# Nanobody swaps against a PepSY domain-containing protein

The target is a PepSY domain-containing protein from Actinomycetota.

Target sequence: MDEDHIREHAEKHGKATVAGDLKTAGSDLTPEAVDQAPEVMKAMPRELTGSEVTRVEKDGDAYVAIIEYSGDGAETKVASKWEEREGRHRIVDLRVL

Starting nanobody, numbered sequentially: EVQLVESGGGLVQAGGSLRLSCVASGINVNLDFMAWYRQPPGNERDWVATIIVDLLYVADSVKGRFTVSRDNAKNTLYLQMNSLEPEDTATYYCWDFINDIWGQGTLVTVSS

A model of the two together, with the target as the first chain:
């Protein structure tokens, strides 16, 4: 697992979220993150128009990718923590910054 | 507006099974992003399971024992609970993530 692969995957996740592609975005979530998603989404603009991965940092064996979502004239930064689970990168924690 | 009504709770012996129902009604009902939560007596609500389209997520404490399904023709979400334990005693709620609407809950009591 390296920073470039995490950045690419986080970018795809953000685009899926903006597009309302619930299956694609949801497939990146672990059960731990699924429980957190409602609070995070309530803090985001109701109609998303874009997303950008602004930062990726290593955090132990994981990576934290900061995804900035935009819509309704506002921007919200979400920290997504990525770990390898069952042979792929999955989001294990979400937090609004 | 969507409304959710849970049913199927009751008293059951440890080791038994129950199936809870959550019937959705209203305009533009969409069951693609739904969850079950439970509130044990005197405690906060705990997450039980979520279904996103055909993706199922369950809490570790119920993995292998509980599952979620839906019948879109009846606008109904189900929680199948098997191998029930006294720790599963709680009021169970369904939740519509998209509309942020909760049901009123159905009580499940599991006796030793």
């Amino acid at each position: 697992m390296d920073e470039d692969h995490i950045r690419e995957h986080a970018e795809k996740h953000g685009k899926a979220t903006v597009a309302g592609d619930l299956k694609t975005a949801g497939s990146d979530l672990t059960p731990e993150a699924v429980d957190q998603a409602p609070e995070v989404m309530k803090a985001m603009p109701r109609e998303l128009t874009g997303s950008e991965v602004t930062r990726v940092e290593k955090d132990g064996d994981a990576y934290v990718a900061i995804i900035e979502y935009s819509g309704d004239g506002a921007e919200t930064k979400v920290a997504s923590k990525w770990e390898e689970r069952e042979g792929r990168h999955r989001i294990v924690d979400l937090r609004v910054l | 507006e969507v409304q959710l009504v849970e049913s199927g709770g009751g008293l059951v012996q440890a080791g038994g099974s129950l199936r809870l129902s959550c019937v959705a009604s209203g305009i533009n009902v969409n069951l693609d992003f739904m969850a079950w939560y439970r509130q044990p007596p005197g405690n906060e609500r705990d997450w039980v399971a979520t279904i996103i389209v055909d993706l199922l997520y369950v809490a570790d404490s119920v993995k292998g024992r509980f599952t979620v399904s839906r019948d879109n023709a009846k606008n109904t979400l189900y929680l199948q609970m098997n191998s029930l334990e006294p720790e599963d005693t709680a009021t169970y709620y369904c939740w519509d993530f998209i509309n942020d609407i909760w049901g009123q809950g159905t009580l499940v009591t599991v006796s030793s």

Every structure and outcome here is a computed prediction, with no lab measurement behind it.

## The CDR2 and CDR3 contacts

Applied to the starting binder, V53L+F97L is predicted to be very detrimental to binding. Before the swaps, V53 in CDR2 rests against the target's K23, and F97 in CDR3 covers the target's A37, P38 and M41, a nonpolar helical patch. Afterwards, the model cannot place the binder reliably. Both positions stay hydrophobic, which suggests a problem of shape, but either swap could be responsible.

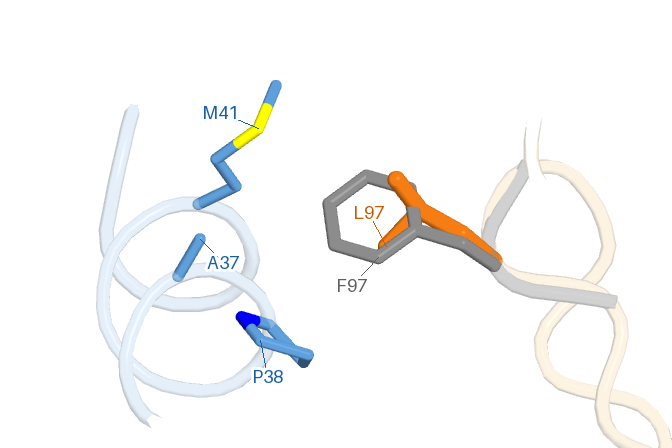
F97L overlaid on the earlier pose near target A37, P38 and M41, with the old side chain gray, the new one orange and target residues blue. These views use one predicted model apiece and draw its polar contacts as dashes; only those that persist from model to model count as bonds in the text.

Were the starting binder to take on F97I, the predicted result would be an improvement in binding. Isoleucine keeps the contact with target P38 and gives up A37 and M41, while the binder's F33, in CDR1, now reaches M41. The smaller side chain may leave room for that ring to settle in. F97I becomes the running best.

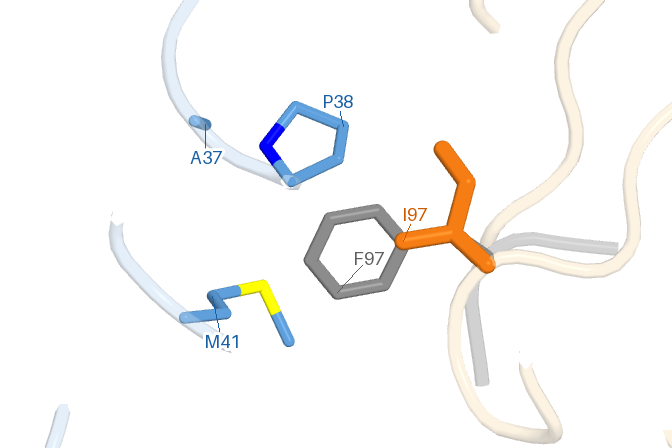
F97I beside target A37, P38 and M41.

Next, the T50S variant probably binds far less strongly than the running best. T50 in CDR2 sits against target V34, and with serine there is no dependable pose. Serine keeps the hydroxyl but lacks threonine's methyl group, so the swap may remove a small but useful nonpolar contact.

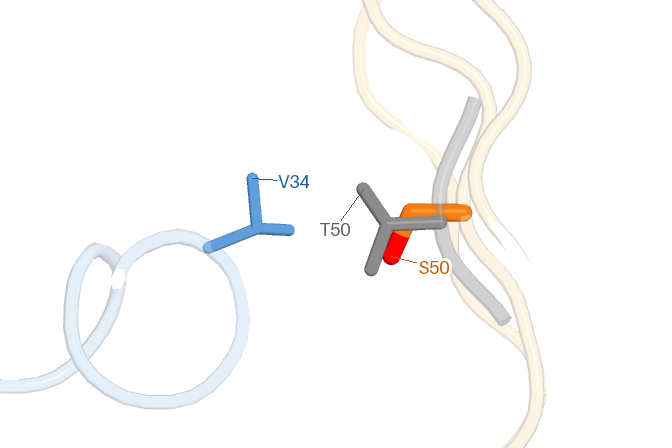
T50S overlaid on the earlier pose near target V34.

The following trial examines L55P+Y57S, and predicted binding is greatly diminished. In the running best, CDR2's L55 lies across target K23, G26 and S27. The binder's Y57 hydrogen-bonds to the backbone of target G26 and leans on P31 and V34. The variant finds no convincing placement. Serine is probably too short to replace tyrosine, and proline restricts the loop's backbone, though the two effects cannot be separated here.

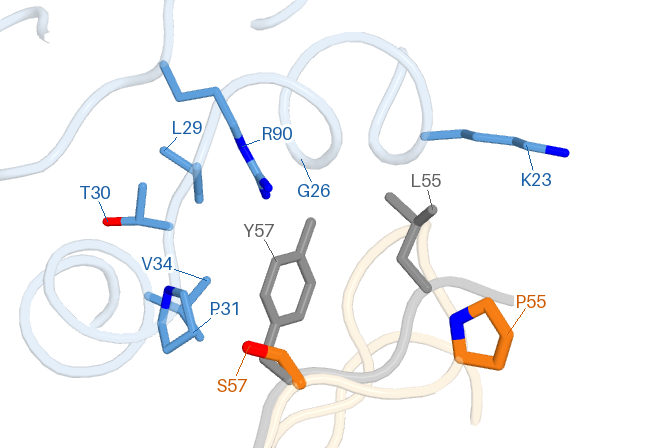
L55P+Y57S overlaid on the earlier pose near target K23, G26, P31 and V34.

In the I52Y variant, the binder's predicted hold on the target is much weaker. I52 in CDR2 makes a hydrophobic contact with target L22, and tyrosine leaves the complex poorly defined. A long ring with a polar tip may not fit where the compact isoleucine does.

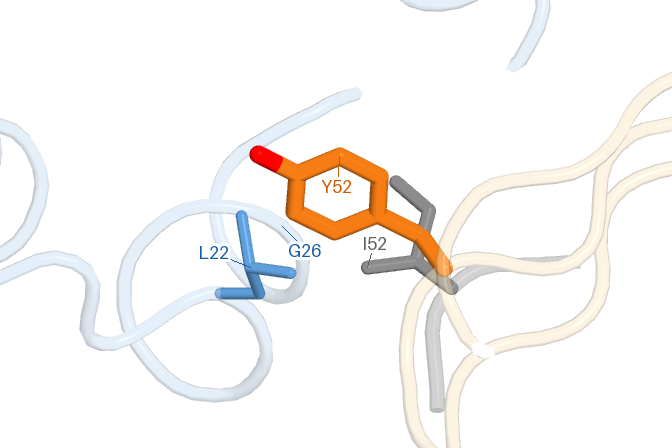
I52Y overlaid on the earlier pose near target L22 and G26.

Applied to the running best, D54Y is predicted to harm binding severely. CDR2's D54 lies against target K23 and forms a salt bridge with it. With tyrosine, no reliable pose emerges. A ring could in principle lie along a lysine, but it cannot supply the negative charge, and losing that is a likely cause.

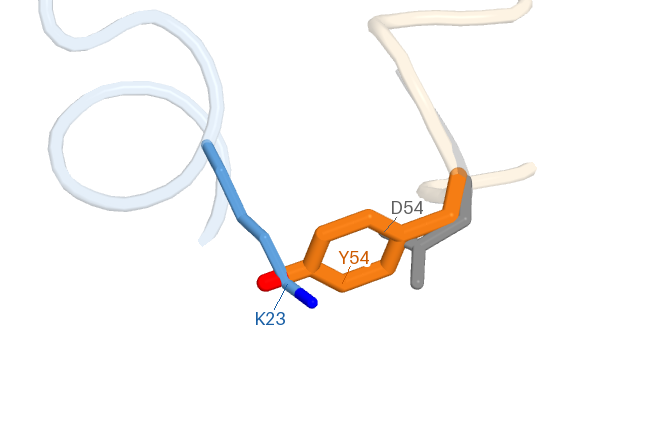
D54Y overlaid on the earlier pose near target K23.

Were the binder to take on V53M, the expected result would be a large loss of binding. The binder's valine touches target K23, whereas the methionine variant has no settled position on the target. The first trial also lengthened this side chain, so both results fit a preference for something short and branched next to the backbone. Only this trial isolates the position.

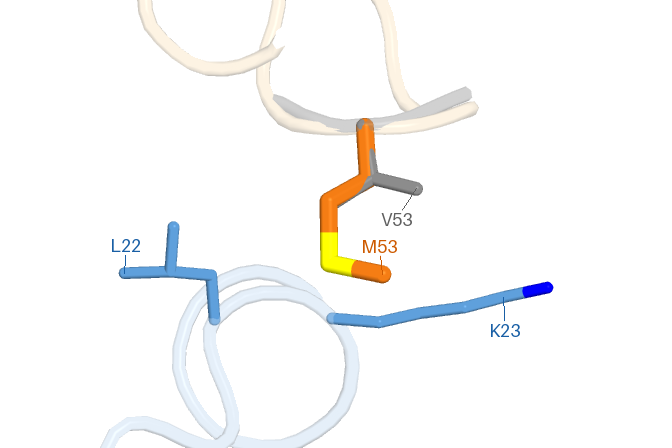
V53M overlaid on the earlier pose near target L22 and K23.

The L55H+Y57S variant probably binds much less strongly. It replaces the leucine covering target K23, G26 and S27 with a more polar ring, and again removes the tyrosine that bonds to the target's backbone. The binder's placement becomes uncertain. Since Y57S is also in the earlier pair, neither trial shows what the swap at 55 does alone.

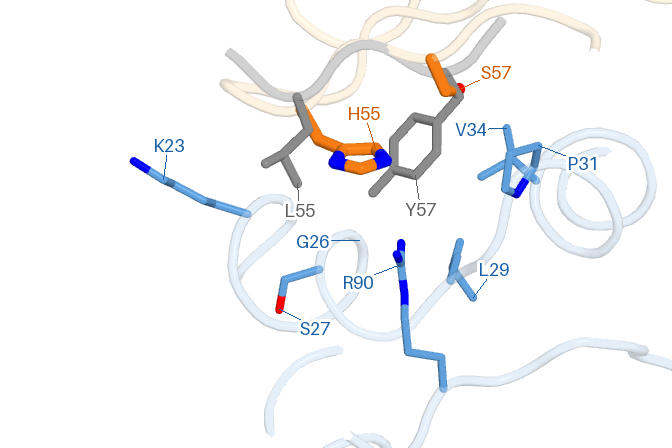
L55H+Y57S overlaid on the earlier pose near target K23, G26, S27, P31 and V34.

Here L55Q is examined alone, and modelled binding drops sharply. The binder's Y57 is intact, yet there is still no trustworthy pose, so position 55 matters in its own right. Target G26 has no side chain, which leaves a shallow spot between K23 and S27. Leucine plausibly covers it better than a flexible, polar glutamine can.

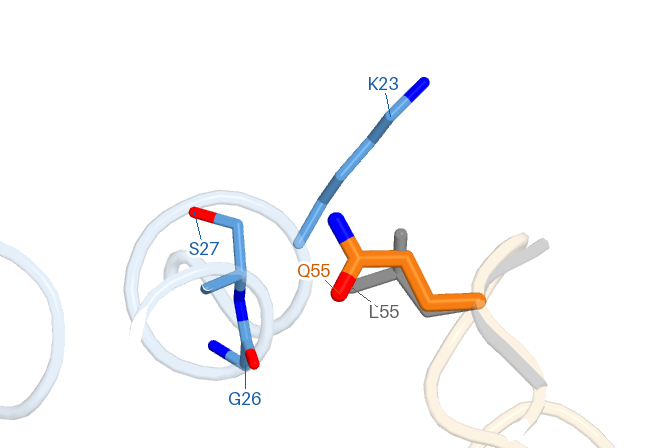
L55Q overlaid on the earlier pose near target K23, G26 and S27.

## Around target L22, K23 and V34

In the I98L variant, the binder's hold on the target is predicted to be stronger. I98 in CDR3 only grazes target L22, while leucine brushes both L22 and M41. Moving the branch point outward may suit these nonpolar neighbours, although such light contacts do not fully explain the gain. The running best now carries F97I+I98L.

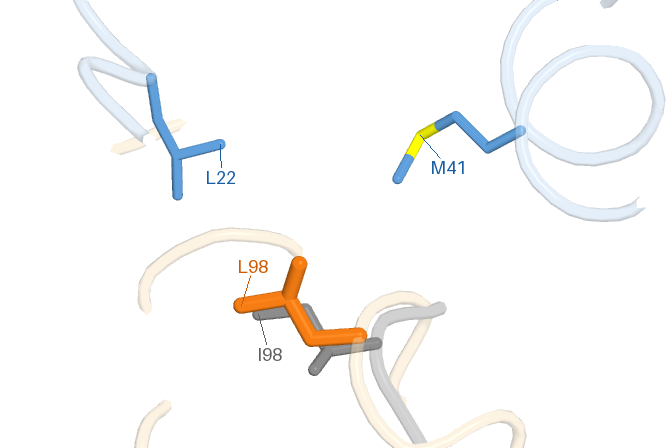
I98L beside target L22 and M41.

Applied to this new running best, I52H is predicted to be highly detrimental. Histidine replaces the isoleucine that rests on target L22, and the model no longer settles on a pose. Together with I52Y, this suggests that the site wants a branched aliphatic side chain and accepts flat, partly polar rings poorly.

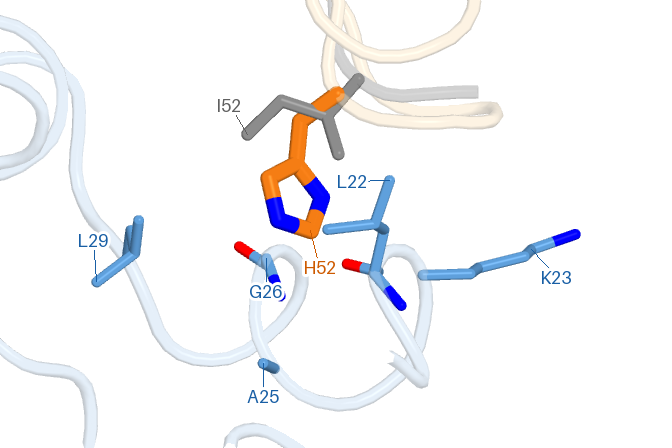
I52H overlaid on the earlier pose near target L22, K23 and G26.

Were the binder to take on Y57N, predicted binding would fall steeply. In the running best, Y57 bonds to the backbone of target G26 and lies along L29, T30, P31 and V34, where a loop leads into a helix. The asparagine variant cannot be placed with confidence. Asparagine can make hydrogen bonds too, but it presumably lacks the reach and broad surface needed here. The same reasoning fits serine in the earlier pairs.

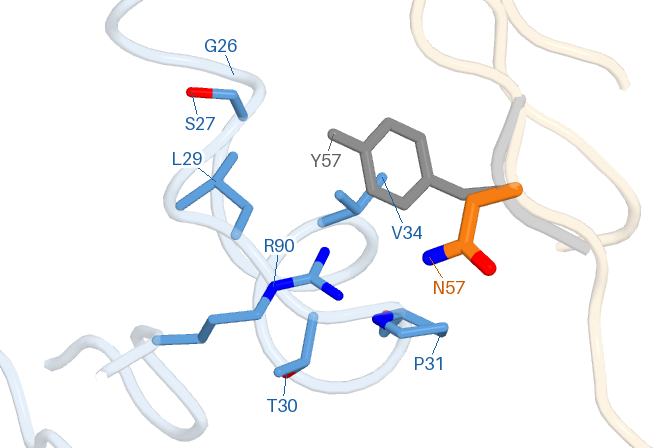
Y57N overlaid on the earlier pose near target G26, L29, T30, P31 and V34.

The D54L variant probably binds far less strongly. Leucine branches much as aspartate does, but it cannot form the salt bridge to target K23, and the predicted complex becomes unreliable. Two quite different uncharged side chains now give the same outcome, which points to the charge as the important feature.

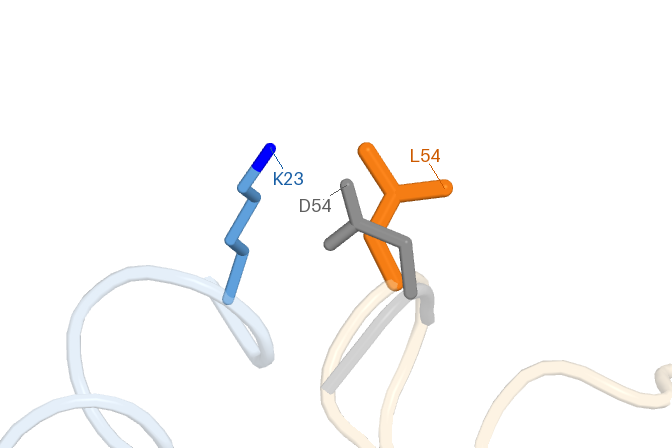
D54L overlaid on the earlier pose near target K23.

The next trial examines T50V, which greatly diminishes predicted binding. Threonine touches target V34, and valine touches both V34 and P31, but the binder shifts. Its I52 leaves target L22 for G26 and V34, and its Y57 gains a hydrogen bond to the backbone of target L29. Meanwhile, the binder's F33 loses target M41, and its framework residue W47 loses target D35.

An added local contact therefore comes with a less favorable overall arrangement. Serine keeps threonine's hydroxyl and valine keeps its shape, yet neither substitutes for it. Both features seem to matter, although the contacts do not reveal what the hydroxyl does.

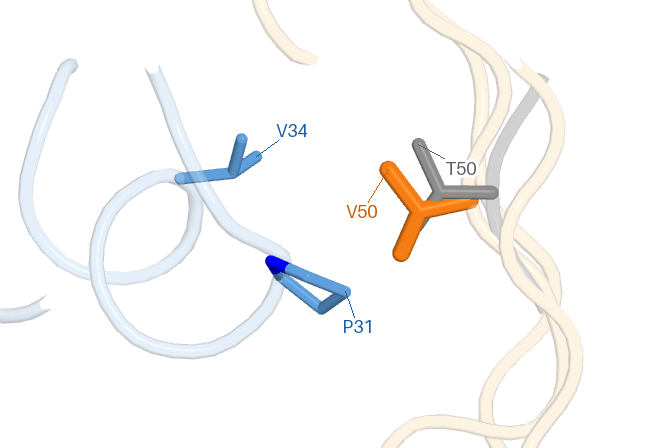
T50V near target P31 and V34, with the old binder overlaid on the new pose.

## CDR1 and the interface rim

In the V29A variant, the binder's modelled hold is far weaker. The binder's V29, in CDR1, has no consistent contact with the target, yet alanine leaves no dependable pose. The contacts do not explain this. One possibility is that valine supports the loop's shape from within.

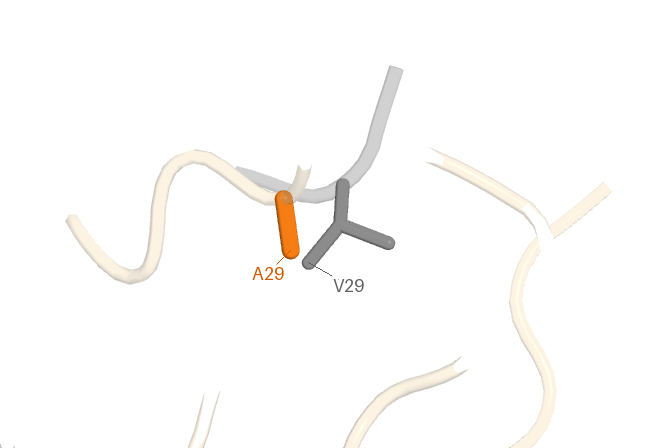
V29A overlaid on the earlier pose, with no target residue close enough to draw.

Applied to the running best, F33W+L56P is predicted to benefit binding. The binder's F33 touches target L22 and M41, while the larger tryptophan covers A37, P38 and M41, the patch that the binder's F97 originally occupied. The binder's V53 picks up the contact with target L22. Position 56 in CDR2 has no lasting target contact as either leucine or proline.

Tryptophan's broad ring is an appealing explanation, but proline could also help by stiffening CDR2, and neither is tested alone. Both swaps join the running best.

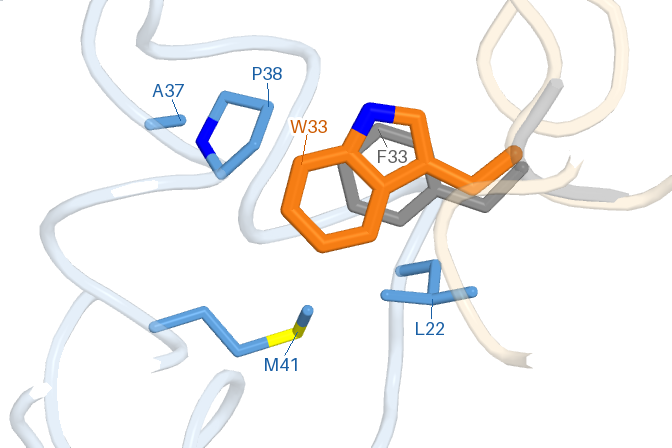
F33W beside target L22, A37, P38 and M41.

Were this design to take on D32Q+D100V, the predicted result would be a major loss of binding. Position 32 in CDR1 only skims target L22, before and after. In CDR3, D100 has a salt bridge to target K42, which valine reduces to a faint touch. The binder's W33 also loses target P38, while its I52 gains G26. The lost charge pair is the likeliest cause, but D32Q may contribute. Neither swap is kept.

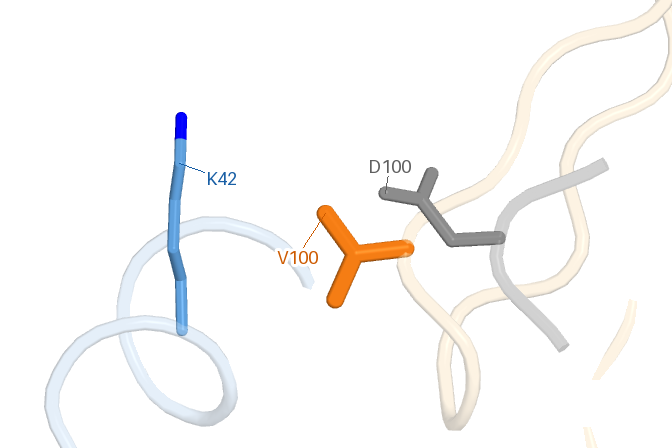
D100V beside target K42.

## What the target wants from a binder

The best design overall carries F33W+L56P+F97I+I98L and is predicted to bind far better than the start, with a confidently modelled interface.

Final sequence: EVQLVESGGGLVQAGGSLRLSCVASGINVNLDWMAWYRQPPGNERDWVATIIVDLPYVADSVKGRFTVSRDNAKNTLYLQMNSLEPEDTATYYCWDILNDIWGQGTLVTVSS

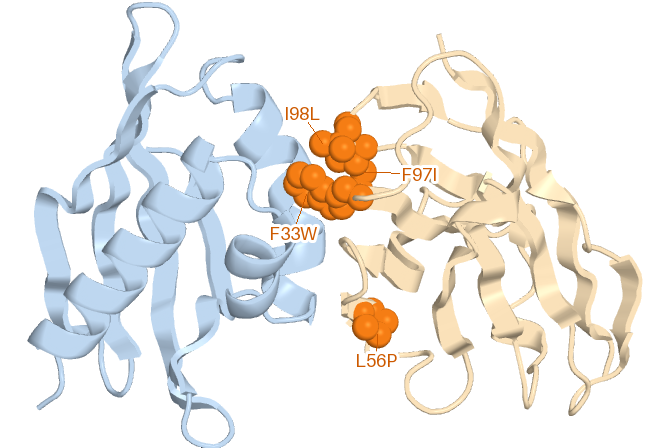
The whole final complex, with the target pale blue, the binder pale orange and side chains that differ from the start as orange spheres.

The predictions favor hydrophobic cover for the target's A37, P38 and M41. The binder's W33 spans that patch, W95 and I97 meet P38, and leucine is preferred to isoleucine at neighbouring position 98. The support for W33 comes only in combination with P56.

In CDR2, they favor keeping the original contact residues: threonine at 50 against target V34, compact aliphatic side chains at 52 and 53 around target L22 and K23, and leucine at 55 over target G26. Tyrosine at 57 supplies both a backbone hydrogen bond and a broad packing surface. In the framework, W47 rests on target P31 and D35, and Y37 hydrogen-bonds to D35, though neither is varied.

They also favor acidic partners for the target's lysines: D54 for K23 and, on less direct evidence, D100 for K42.

The swaps to avoid, by these predictions, are those that remove either charge, put a ring at 52, lengthen 53, make 55 polar or shrink 57. Even conservative swaps at 50, or trimming the binder's V29 away from the interface, carry a large predicted cost.